# Substitutions in an antibody Fv directed at a Bacillus HTH luxR-type protein

The target is an HTH luxR-type domain-containing protein from Bacillus.

Target sequence: MKRMLTERELEVAIYVAKGLTDAEISRKIYVSPRRISTIINHIKEKWHIHSRVELGILVYHYGFIDAPLFSNKESHLFEKVAQ

Starting Fv, with heavy (HC) and light (LC) chains each numbered sequentially: VH: EVQLVESGGGLVQPGGSLRLSCAASGFTSNYISDNWVRQAPGKGLEWVGEIIIDGNRITTHYAESVKGRFTISRDDSKNSLYLQMNSLKTEDTAVYYCARSGLTNSSATVSVITFSPWGQGTTVTVSS VL: DIVMTQTPLSLSVTPGQPASISCKSSQSLRNNPDSSLLNWVLQKPGQSPQRLIYENEFRDSGVPDRFSGSGSGTDFTLKISRVEAEDVGVYYCMQSLKGRTFGQGTKLEIK

Backbone model:
């Protein structure tokens, strides 16, 4: 498909779909927030979309991530309170 | 943990055929780019070809030196990659490596699997 | 096919000193104005190859920050800021824009 992402673009797209901010992604992959923003814009161009919401939907639609589940933190906190 | 194990190498005469296998373990994914790379004795690395699975699309690409003679395929049920080599020539003598790029299928986290690690390689010798 | 040309083909370096390897492609490797699909691969003695750098500038996980890639379009450089004994091996550049093509390799040795 002409809209294939590069390896870095796919990694960034997945982090965006998981709800990370540009600053958080920047720290995870050691790339400046400005560079992250540029990468996101290239993804949007390739996929013909305009928003991070659309980007997250397509990442899920293409099967690169599963649907979000309840956090381990909520489960951990519940067990702690019950004791 | 991704592990790749090549097998099926051996000695074969020019004009013969051989099928290599690459067994992968440690992940499944909706996107995989699998590659064969070879290294002739005392020489550098040479890409042989790739198979890309992208949703419901499968595409293959081959180096010009092997196009028409080699075919890459997959068996998803066994998480295995194959290289069918036909009309073998002495210049096909090499160690053959498989390498995979793809996404790990983790419900808690996502890890992008890079073009590394490679398998240990399997040796093909084409000699009369 | 895209041809990849490396220089030098052999390099002998005193430990702690920098090293630099050049790679030129016969065609532009730009995927977009900001990104070139150039990779650096290391094969240590007796080992399978491993990737160090992808898309010219990004280090793979676990690769020390003394390795860096630079350049664009057709001219690329791998730099090692301080060479260590474990850095010995053969370094390949590899384009990934149209299929994949390796350079000839640069053997790095310690003096």
């Amino acid at each position: 498909m002409k809209r294939m992402l590069t390896e870095r673009e796919l990694e960034v797209a997945i982090y965006v779909a998981k709800g990370l901010t540009d600053a958080e992604i920047s720290r995870k992959i050691y790339v400046s927030p400005r560079r992250i923003s540029t990468i996101i814009n290239h993804i949007k161009e390739k996929w013909h979309i305009h928003s991070r919401v659309e980007l997250g939907i397509l990442v899920y639609h293409y099967g690169f991530i599963d649907a979000p589940l309840f956090s381990n933190k909520e489960s951990h906190l519940f067990e702690k309170v019950a004791q | 943990e991704v592990q790749l194990v090549e097998s099926g190498g051996g000695l074969v005469q020019p004009g013969g055929s051989l099928r290599l296998s690459c067994a992968a373990s440690g992940f499944t994914s909706n996107y995989i780019s699998d590659n064969w790379v070879r290294q002739a004795p005392g020489k550098g690395l040479e890409w042989v070809g790739e198979i890309i699975i992208d949703g419901n699309r499968i595409t293959t690409h081959y180096a010009e030196s092997v196009k028409g003679r080699f075919t890459i395929s997959r068996d998803d049920s066994k998480n295995s990659l194959y290289l069918q080599m036909n009309s073998l020539k002495t210049e096909d003598t090499a160690v053959y490596y498989c390498a995979r790029s793809g996404l790990t299928n983790s419900s808690a986290t996502v890890s992008v699997i890079t073009f590394s690690p490679w398998g240990q390689g399997t040796t093909v010798t084409v000699s009369s | 096919d895209i041809v990849m040309t490396q220089t030098p083909l052999s390099l002998s370096v005193t430990p702690g000193q920098p090293a630099s390897i050049s790679c030129k492609s016969s065609q532009s490797l730009r995927n977009n104005p900001d990104s070139s699909l150039l990779n650096w691969v290391l094969q240590k003695p007796g080992q399978s190859p491993q990737r160090l750098i992808y898309e010219n500038e990004f280090r793979d996980s676990g690769v020390p920050d003394r390795f860096s890639g630079s350049g664009s379009g057709t001219d690329f450089t791998l730099k090692i800021s301080r060479v260590e004994a474990e850095d010995v091996g053969v370094y390949y550049c590899m384009q990934s824009l149209k299929g994949r093509t390796f350079g000839q390799g640069t053997k790095l040795e310690i003096k």

All structures and binding effects are computed rather than measured, and may be mistaken.

## 1. LC Glu55Arg

The candidate carrying LC Glu55Arg is predicted to underperform the starting design, which remains the template. In CDR-L2, Glu55 hydrogen bonds to target Thr6 and to the backbone of target Glu7 and Arg8. These residues begin a helix, where exposed amides suit a carboxylate. Arginine cannot accept such bonds, which may explain why the variant has no reliable pose.

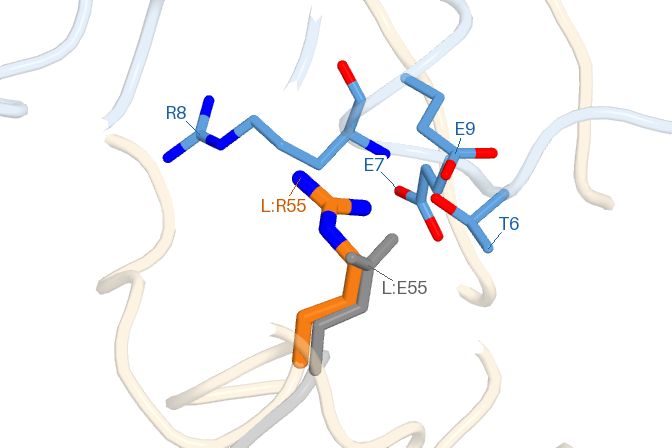
LC Glu55Arg is overlaid on the template pose near target Thr6 to Glu9, with the old side chain gray, the new one orange and target residues blue. Here and below, any dashes link polar atoms that lie close in one sampled model; the description keeps to bonds found in a majority of the models.

## 2. HC Ser106Ile, LC Asp34Thr and LC Tyr54Trp

For HC Ser106Ile with LC Asp34Thr and Tyr54Trp, the predicted outcome is a loss of affinity. HC Ser106 has no persistent contact, but LC Asp34 hydrogen bonds to target His42 and, through its backbone, Arg35. Framework LC Tyr54 rests against target Glu7 and hydrogen bonds to Arg8. The LC changes are the likelier causes, although none is isolated and the variant cannot be placed with confidence.

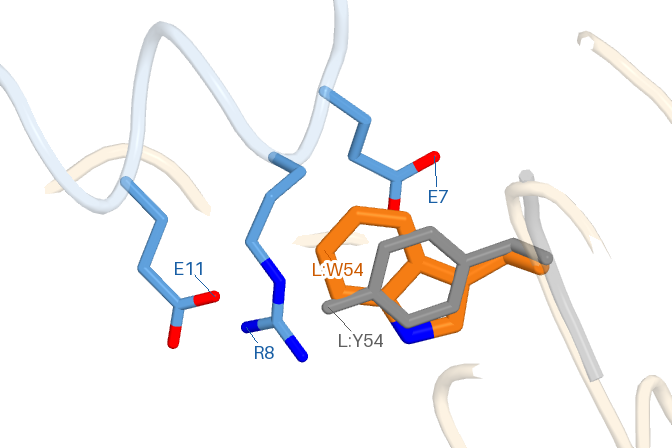
LC Tyr54Trp is overlaid on the template pose beside target Glu7, Arg8 and Glu11.

## 3. HC Ser107His, LC Asn32Tyr and LC Glu55Tyr

The variant combining HC Ser107His with LC Asn32Tyr and Glu55Tyr is expected to bind less strongly. HC Ser107 has no stable partner, whereas the tyrosines replace residues that hydrogen bond to target His42 (LC Asn32) and the helix start (LC Glu55). Bulky rings may fit these polar sites poorly, but there is no dependable pose to confirm this.

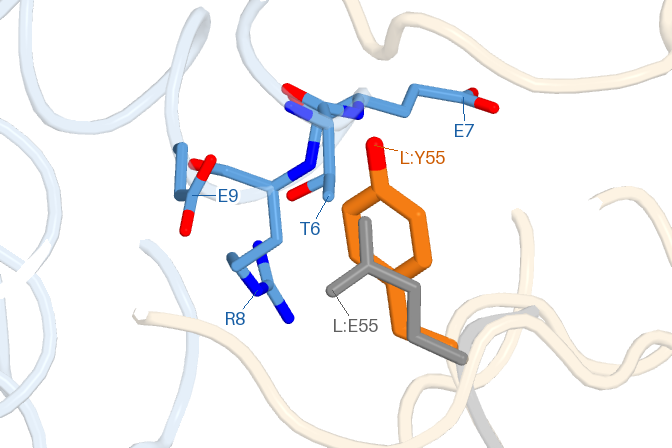
LC Glu55Tyr is overlaid on the template pose near target Thr6 to Glu9.

## 4. HC Asn105Tyr

As far as predicted binding goes, HC Asn105Tyr is highly beneficial. In CDR-H3, Asn105 only grazes target Asp66, whereas tyrosine lies against target Ile14 and Lys18, probably covering nonpolar surface that the short amide cannot reach.

The pose shifts: HC Asp54 meets target Phe64, HC Asn56 meets target Tyr62, and the HC Val110 backbone hydrogen bonds to target Lys28, while HC Tyr31 leaves target Met4 and Phe64. This candidate becomes the template.

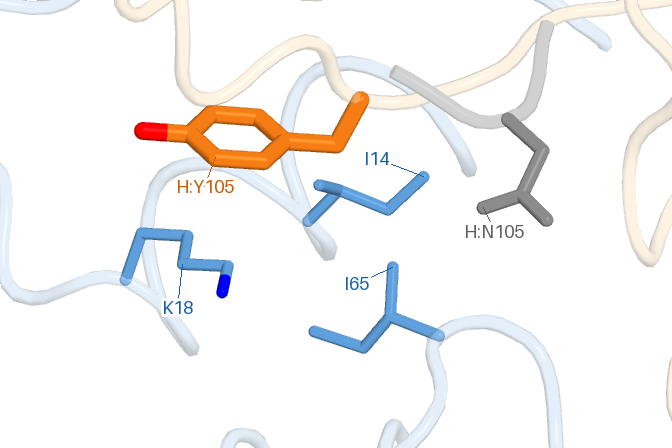
HC Asn105Tyr appears with target Ile14, Lys18 and Ile65, the earlier binder overlaid on the new pose.

## 5. HC Thr114Arg

The prediction for HC Thr114Arg is enhanced binding. In the current template, this CDR-H3 threonine makes no lasting contact. Arginine forms salt bridges with target Glu7 and Glu11, one helical turn apart. These apparently outweigh both the nearby positive charge of target Arg8 and the loss of packing between HC Asn30 and target Gly63. The substitution joins the template.

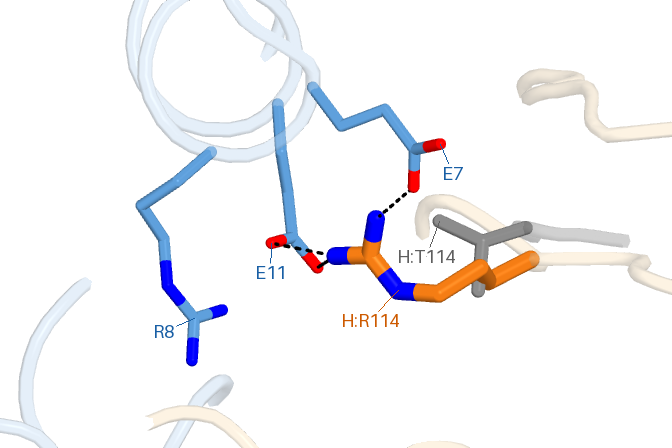
HC Thr114Arg is shown with target Glu7, Arg8 and Glu11.

## 6. HC Ile58Trp, LC Asn31Thr and LC Glu55Tyr

Carrying HC Ile58Trp with LC Asn31Thr and Glu55Tyr, the Fv is predicted to bind far less well than the template. HC Ile58 has no regular target partner. LC Asn31 touches target Thr6 and hydrogen bonds to Lys46, and LC Glu55 still holds the helix start. No reliable pose emerges; losing the glutamate is a plausible cause, but this combination cannot separate the effects.

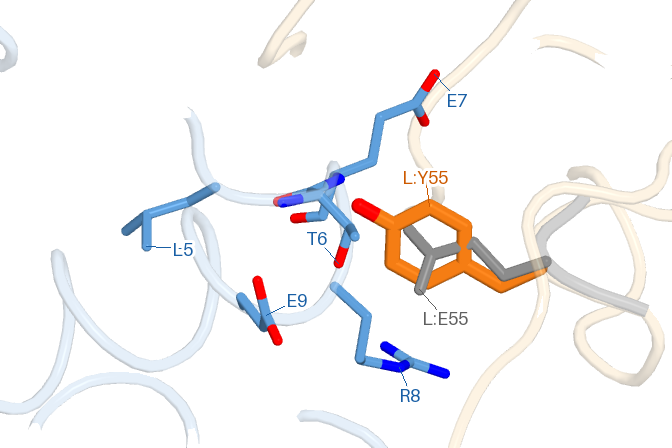
LC Glu55Tyr is overlaid on the template pose near target Leu5 to Glu9.

## 7. HC Tyr31Ala, Ile58Leu and Leu103Gly

For HC Tyr31Ala, Ile58Leu and Leu103Gly together, the computed outcome is lower affinity. HC Tyr31 and Leu103 both cover target Leu10, and the latter also reaches target Glu7 and Glu11. Alanine and glycine make only glancing contacts, while HC position 58 stays unengaged.

The Fv shifts, gaining CDR-H1 contacts along target Tyr62 to Phe64 but losing hydrogen bonds to target Lys28 and Lys46 and the bridge from HC Arg114 to target Glu7. Reduced hydrophobic cover probably contributes to the result.

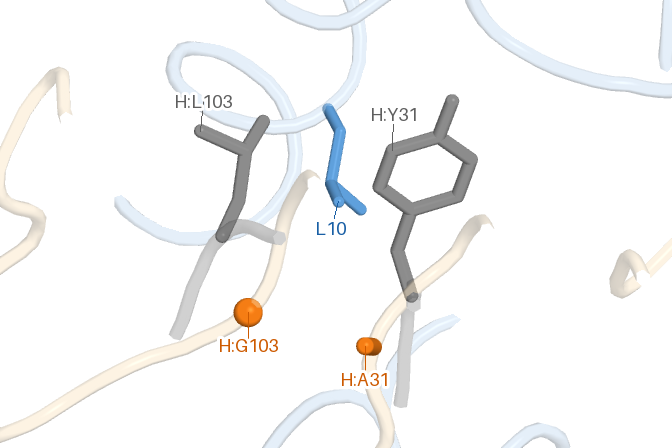
HC Leu103Gly and Tyr31Ala appear with target Leu10, the earlier binder overlaid on the new pose.

## 8. LC Glu55Tyr

The LC Glu55Tyr variant is expected to bind much less strongly. It removes the carboxylate that engages target Thr6 and the backbone of Glu7 and Arg8, and its placement becomes uncertain. Since the substitution is damaging alone, it could account for the losses in candidates 3 and 6, although their other changes are not thereby shown to be harmless.

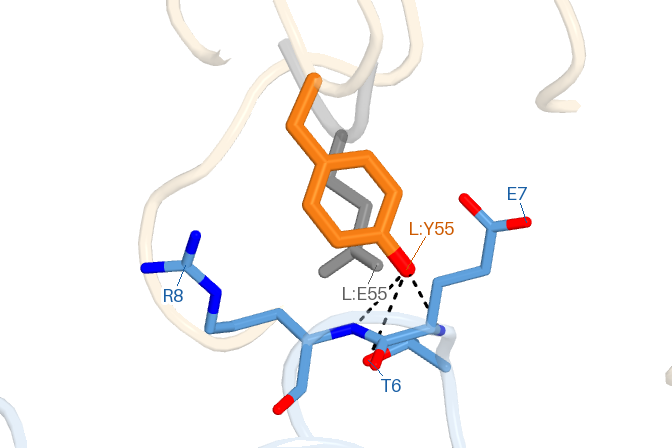
LC Glu55Tyr is shown with target Thr6, Glu7 and Arg8.

## 9. LC Phe58Gln

In terms of modelled binding, LC Phe58Gln is about neutral. This CDR-L2 phenylalanine lies against target Arg8; glutamine preserves the contact and adds a hydrogen bond. However, LC Glu57 loses its salt bridge to target Arg35, which may cancel any gain. The template keeps phenylalanine.

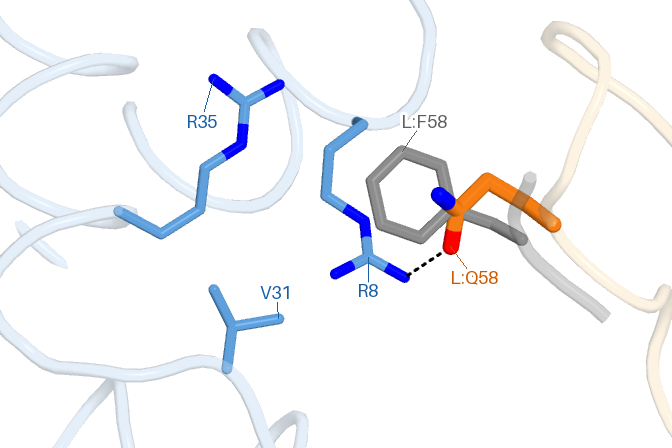
LC Phe58Gln is shown with target Arg8, Val31 and Arg35.

## 10. HC Thr109Ser

HC Thr109Ser is predicted to do essentially nothing to binding. Either residue merely brushes target Lys28, so the threonine methyl group seems dispensable. A hydrogen bond appears between LC Asn32 and target His42 without evident benefit, and the template is unchanged.

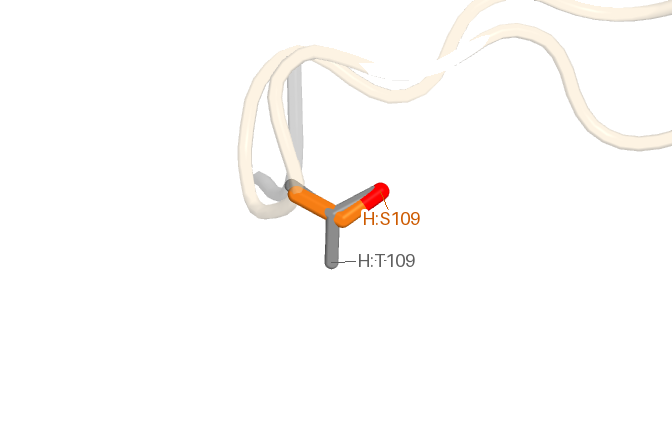
HC Thr109Ser is shown with no target residue close enough to be drawn.

## 11. HC Tyr105Arg

The candidate carrying HC Tyr105Arg falls far short of the template in predicted binding. Arginine trades the ring's packing against target Ile14 and Lys18 for a salt bridge to target Asp66. The shifted pose gains LC contacts with target His42 and Val31, but loses HC Asn56 packing against target Tyr62 and hydrogen bonds to target Lys28 and Lys46. Together with candidate 4, this suggests that aromatic packing matters more here than charge pairing.

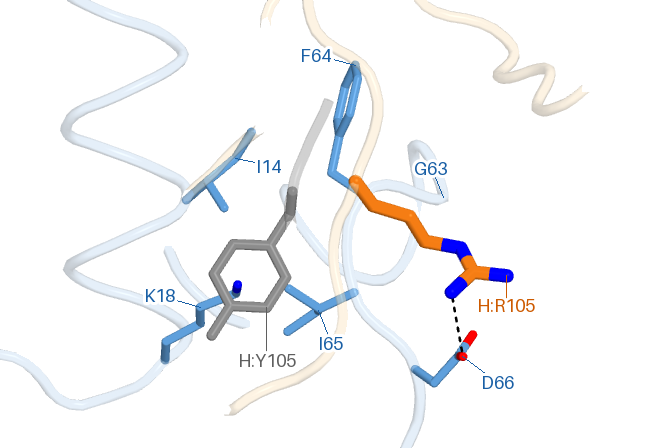
HC Tyr105Arg is shown with target Ile14, Lys18 and Gly63 to Asp66.

## 12. HC Gly55Val

For HC Gly55Val, the predicted outcome is no appreciable change in affinity. Gly55, in CDR-H2, sits at the fringe of target Tyr62 and Phe64. Valine makes firmer contact with target Tyr62, but this apparently adds little, and glycine is retained.

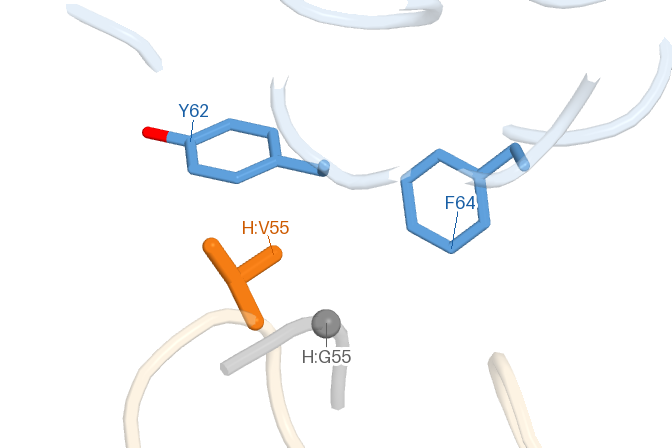
HC Gly55Val appears with target Tyr62 and Phe64, the earlier binder overlaid on the new pose.

## 13. HC Thr109Gln, HC Val112Tyr and LC Glu55Ala

The variant with HC Thr109Gln, HC Val112Tyr and LC Glu55Ala is expected to bind far more weakly. HC Thr109 is peripheral, but HC Val112 nestles among target Glu11, Ile14 and Tyr15, where tyrosine may be too large. Alanine at LC position 55 cannot reproduce the glutamate's hydrogen bonds. Either could explain the lack of a trustworthy pose, and their shares are unresolved.

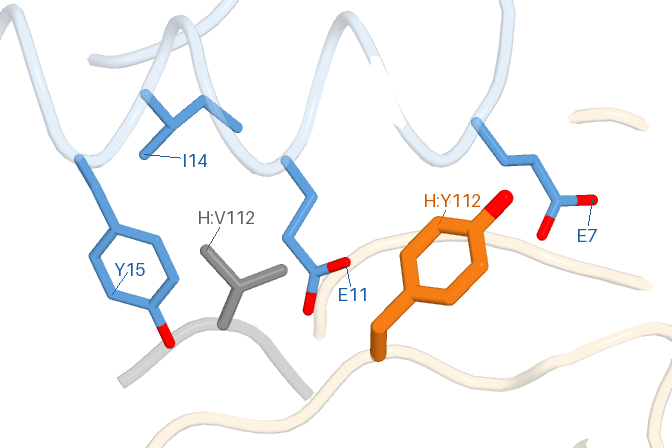
HC Val112Tyr is overlaid on the template pose near target Glu7, Glu11, Ile14 and Tyr15.

## 14. HC Asn56Tyr, Ser101Phe and Val110Gly

As far as computed binding goes, the combination of HC Asn56Tyr, Ser101Phe and Val110Gly is beneficial. HC Tyr56 keeps the packing against target Tyr62, though not asparagine's backbone hydrogen bond. HC Phe101, like serine, scarcely reaches target Glu7, and HC Gly110 preserves the backbone bond to target Lys28.

Elsewhere, HC Tyr31 gains packing against target Glu7 and hydrogen bonds to the backbone of target Leu5 and Glu7, while HC Leu103 releases target Glu11. The benefit may therefore be indirect, and no single substitution can be credited. All three enter the template.

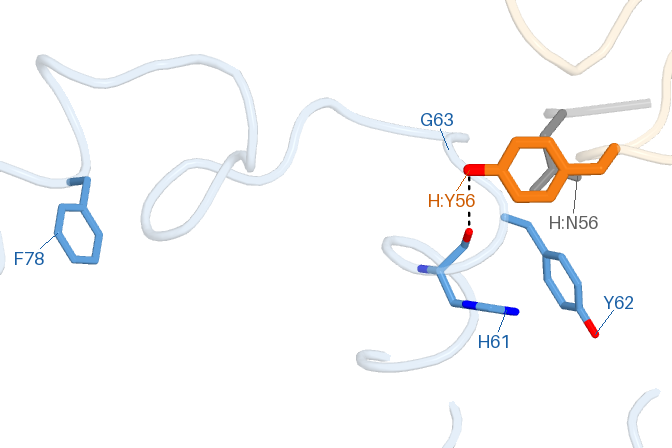
HC Asn56Tyr is shown with target His61, Tyr62, Gly63 and Phe78.

## 15. HC Val112Ile

The prediction for HC Val112Ile is roughly unchanged binding. Isoleucine keeps the contacts with target Glu11, Ile14 and Tyr15, including the backbone bond to Tyr15, suggesting room for one more carbon. The HC gains contacts with target Tyr62, Phe64 and Asp66, while HC Tyr105 leaves target Ile65. Valine stays in the template.

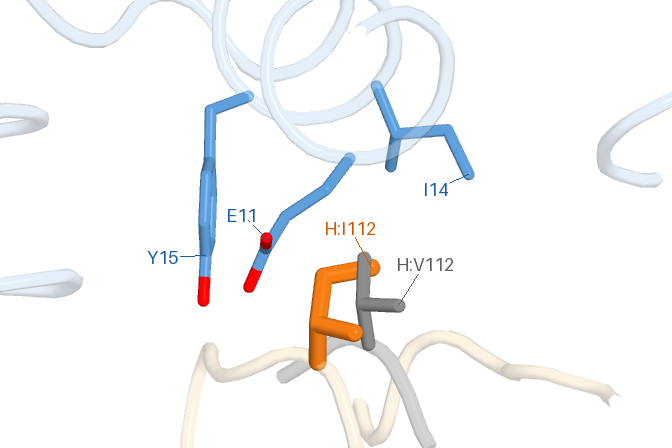
HC Val112Ile is shown with target Glu11, Ile14 and Tyr15.

## 16. HC Gly55Met

With HC Gly55Met, the Fv is predicted to underperform the template. Methionine reaches target Tyr62, as valine does in candidate 12, but HC Tyr31 loses its packing and hydrogen bond at target Glu7. The longer side chain may disturb the neighbouring loop. However, the valine result comes from a template lacking those Tyr31 contacts, so size is not the only difference.

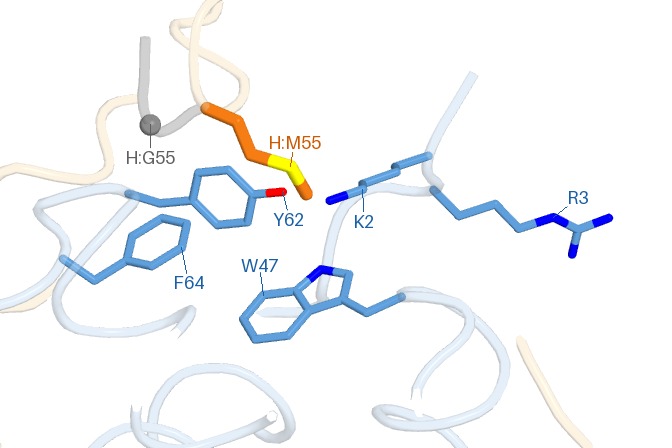
HC Gly55Met is shown with target Lys2, Arg3, Trp47, Tyr62 and Phe64.

## 17. HC Val112Leu, HC Arg114Gly and LC Leu37Ile

For HC Val112Leu and Arg114Gly with LC Leu37Ile, the predicted outcome is a large loss of affinity. HC Leu112 retains valine's contacts and LC Ile37 still touches target Thr6, but HC Gly114 forfeits the salt bridges to target Glu7 and Glu11. As the pose shifts, HC Tyr31 loses its hydrogen bonds and its packing against target Glu7, while HC Leu103 regains target Glu11. Removing arginine is the likeliest cause, consistent with candidate 5, although it is not isolated here.

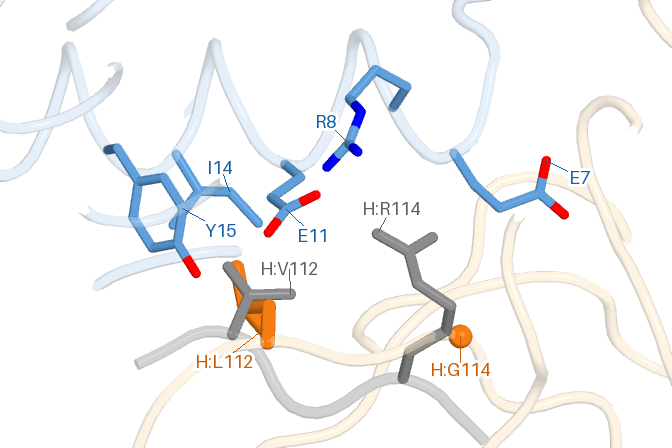
HC Val112Leu and Arg114Gly are shown with target Glu7, Arg8, Glu11, Ile14 and Tyr15.

## 18. HC Gly55Glu

The HC Gly55Glu variant is expected to bind less strongly. Glutamate lies against target Tyr62 and the pose moves, bringing HC Phe101 onto target Glu7 and HC Leu103 onto target Ile14. HC Tyr31 loses its bonds to the target Leu5 and Glu7 backbone, along with its Glu7 packing. As with methionine, a local contact seems to cost more valuable ones elsewhere.

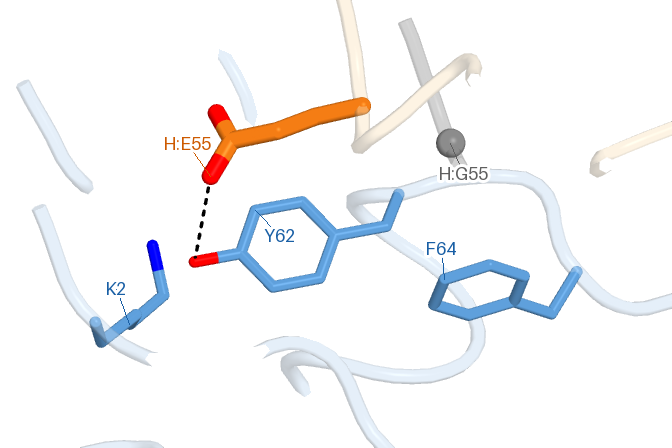
HC Gly55Glu is shown with target Lys2, Tyr62 and Phe64.

## Final design and target preferences

Candidate 14 is the best design overall and is predicted to bind far better than the start, with a confidently modelled interface. It carries HC Asn56Tyr, Ser101Phe, Asn105Tyr, Val110Gly and Thr114Arg, with the LC unchanged.

Final sequence: VH: EVQLVESGGGLVQPGGSLRLSCAASGFTSNYISDNWVRQAPGKGLEWVGEIIIDGYRITTHYAESVKGRFTISRDDSKNSLYLQMNSLKTEDTAVYYCARFGLTYSSATGSVIRFSPWGQGTTVTVSS VL: DIVMTQTPLSLSVTPGQPASISCKSSQSLRNNPDSSLLNWVLQKPGQSPQRLIYENEFRDSGVPDRFSGSGSGTDFTLKISRVEAEDVGVYYCMQSLKGRTFGQGTKLEIK

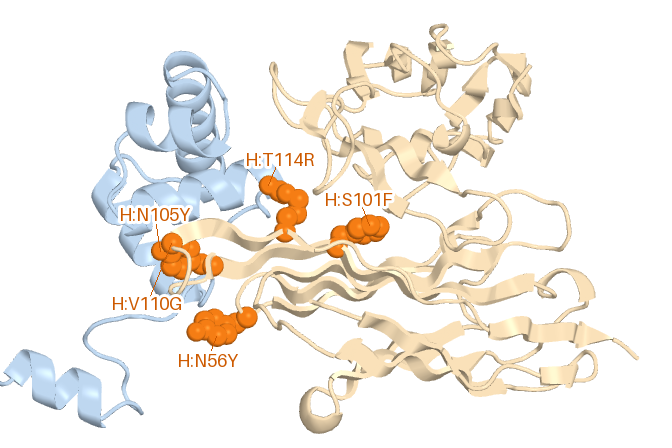
The final complex is shown with the target pale blue, the binder pale orange and side chains that differ from the start as orange spheres.

The predictions favor a binder that follows the target helix from Glu7 to Lys18. They favor glutamate at LC position 55 to cap its start, arginine at HC 114 to pair with its glutamates, valine or isoleucine at HC 112 against target Ile14 and Tyr15, and tyrosine at HC 105 over target Ile14 and Lys18. Less directly, they support HC Tyr31 and Leu103 around target Leu10, and polar CDR-L1 residues facing target Arg35, His42 and Lys46.

They disfavor replacing LC Glu55, exchanging the HC Tyr105 ring for arginine, and combinations that strip the side chains of HC Tyr31, Leu103 or Arg114. HC position 55 is best left as glycine, since added bulk there is at best neutral in the models, and longer side chains coincide with lost HC Tyr31 contacts.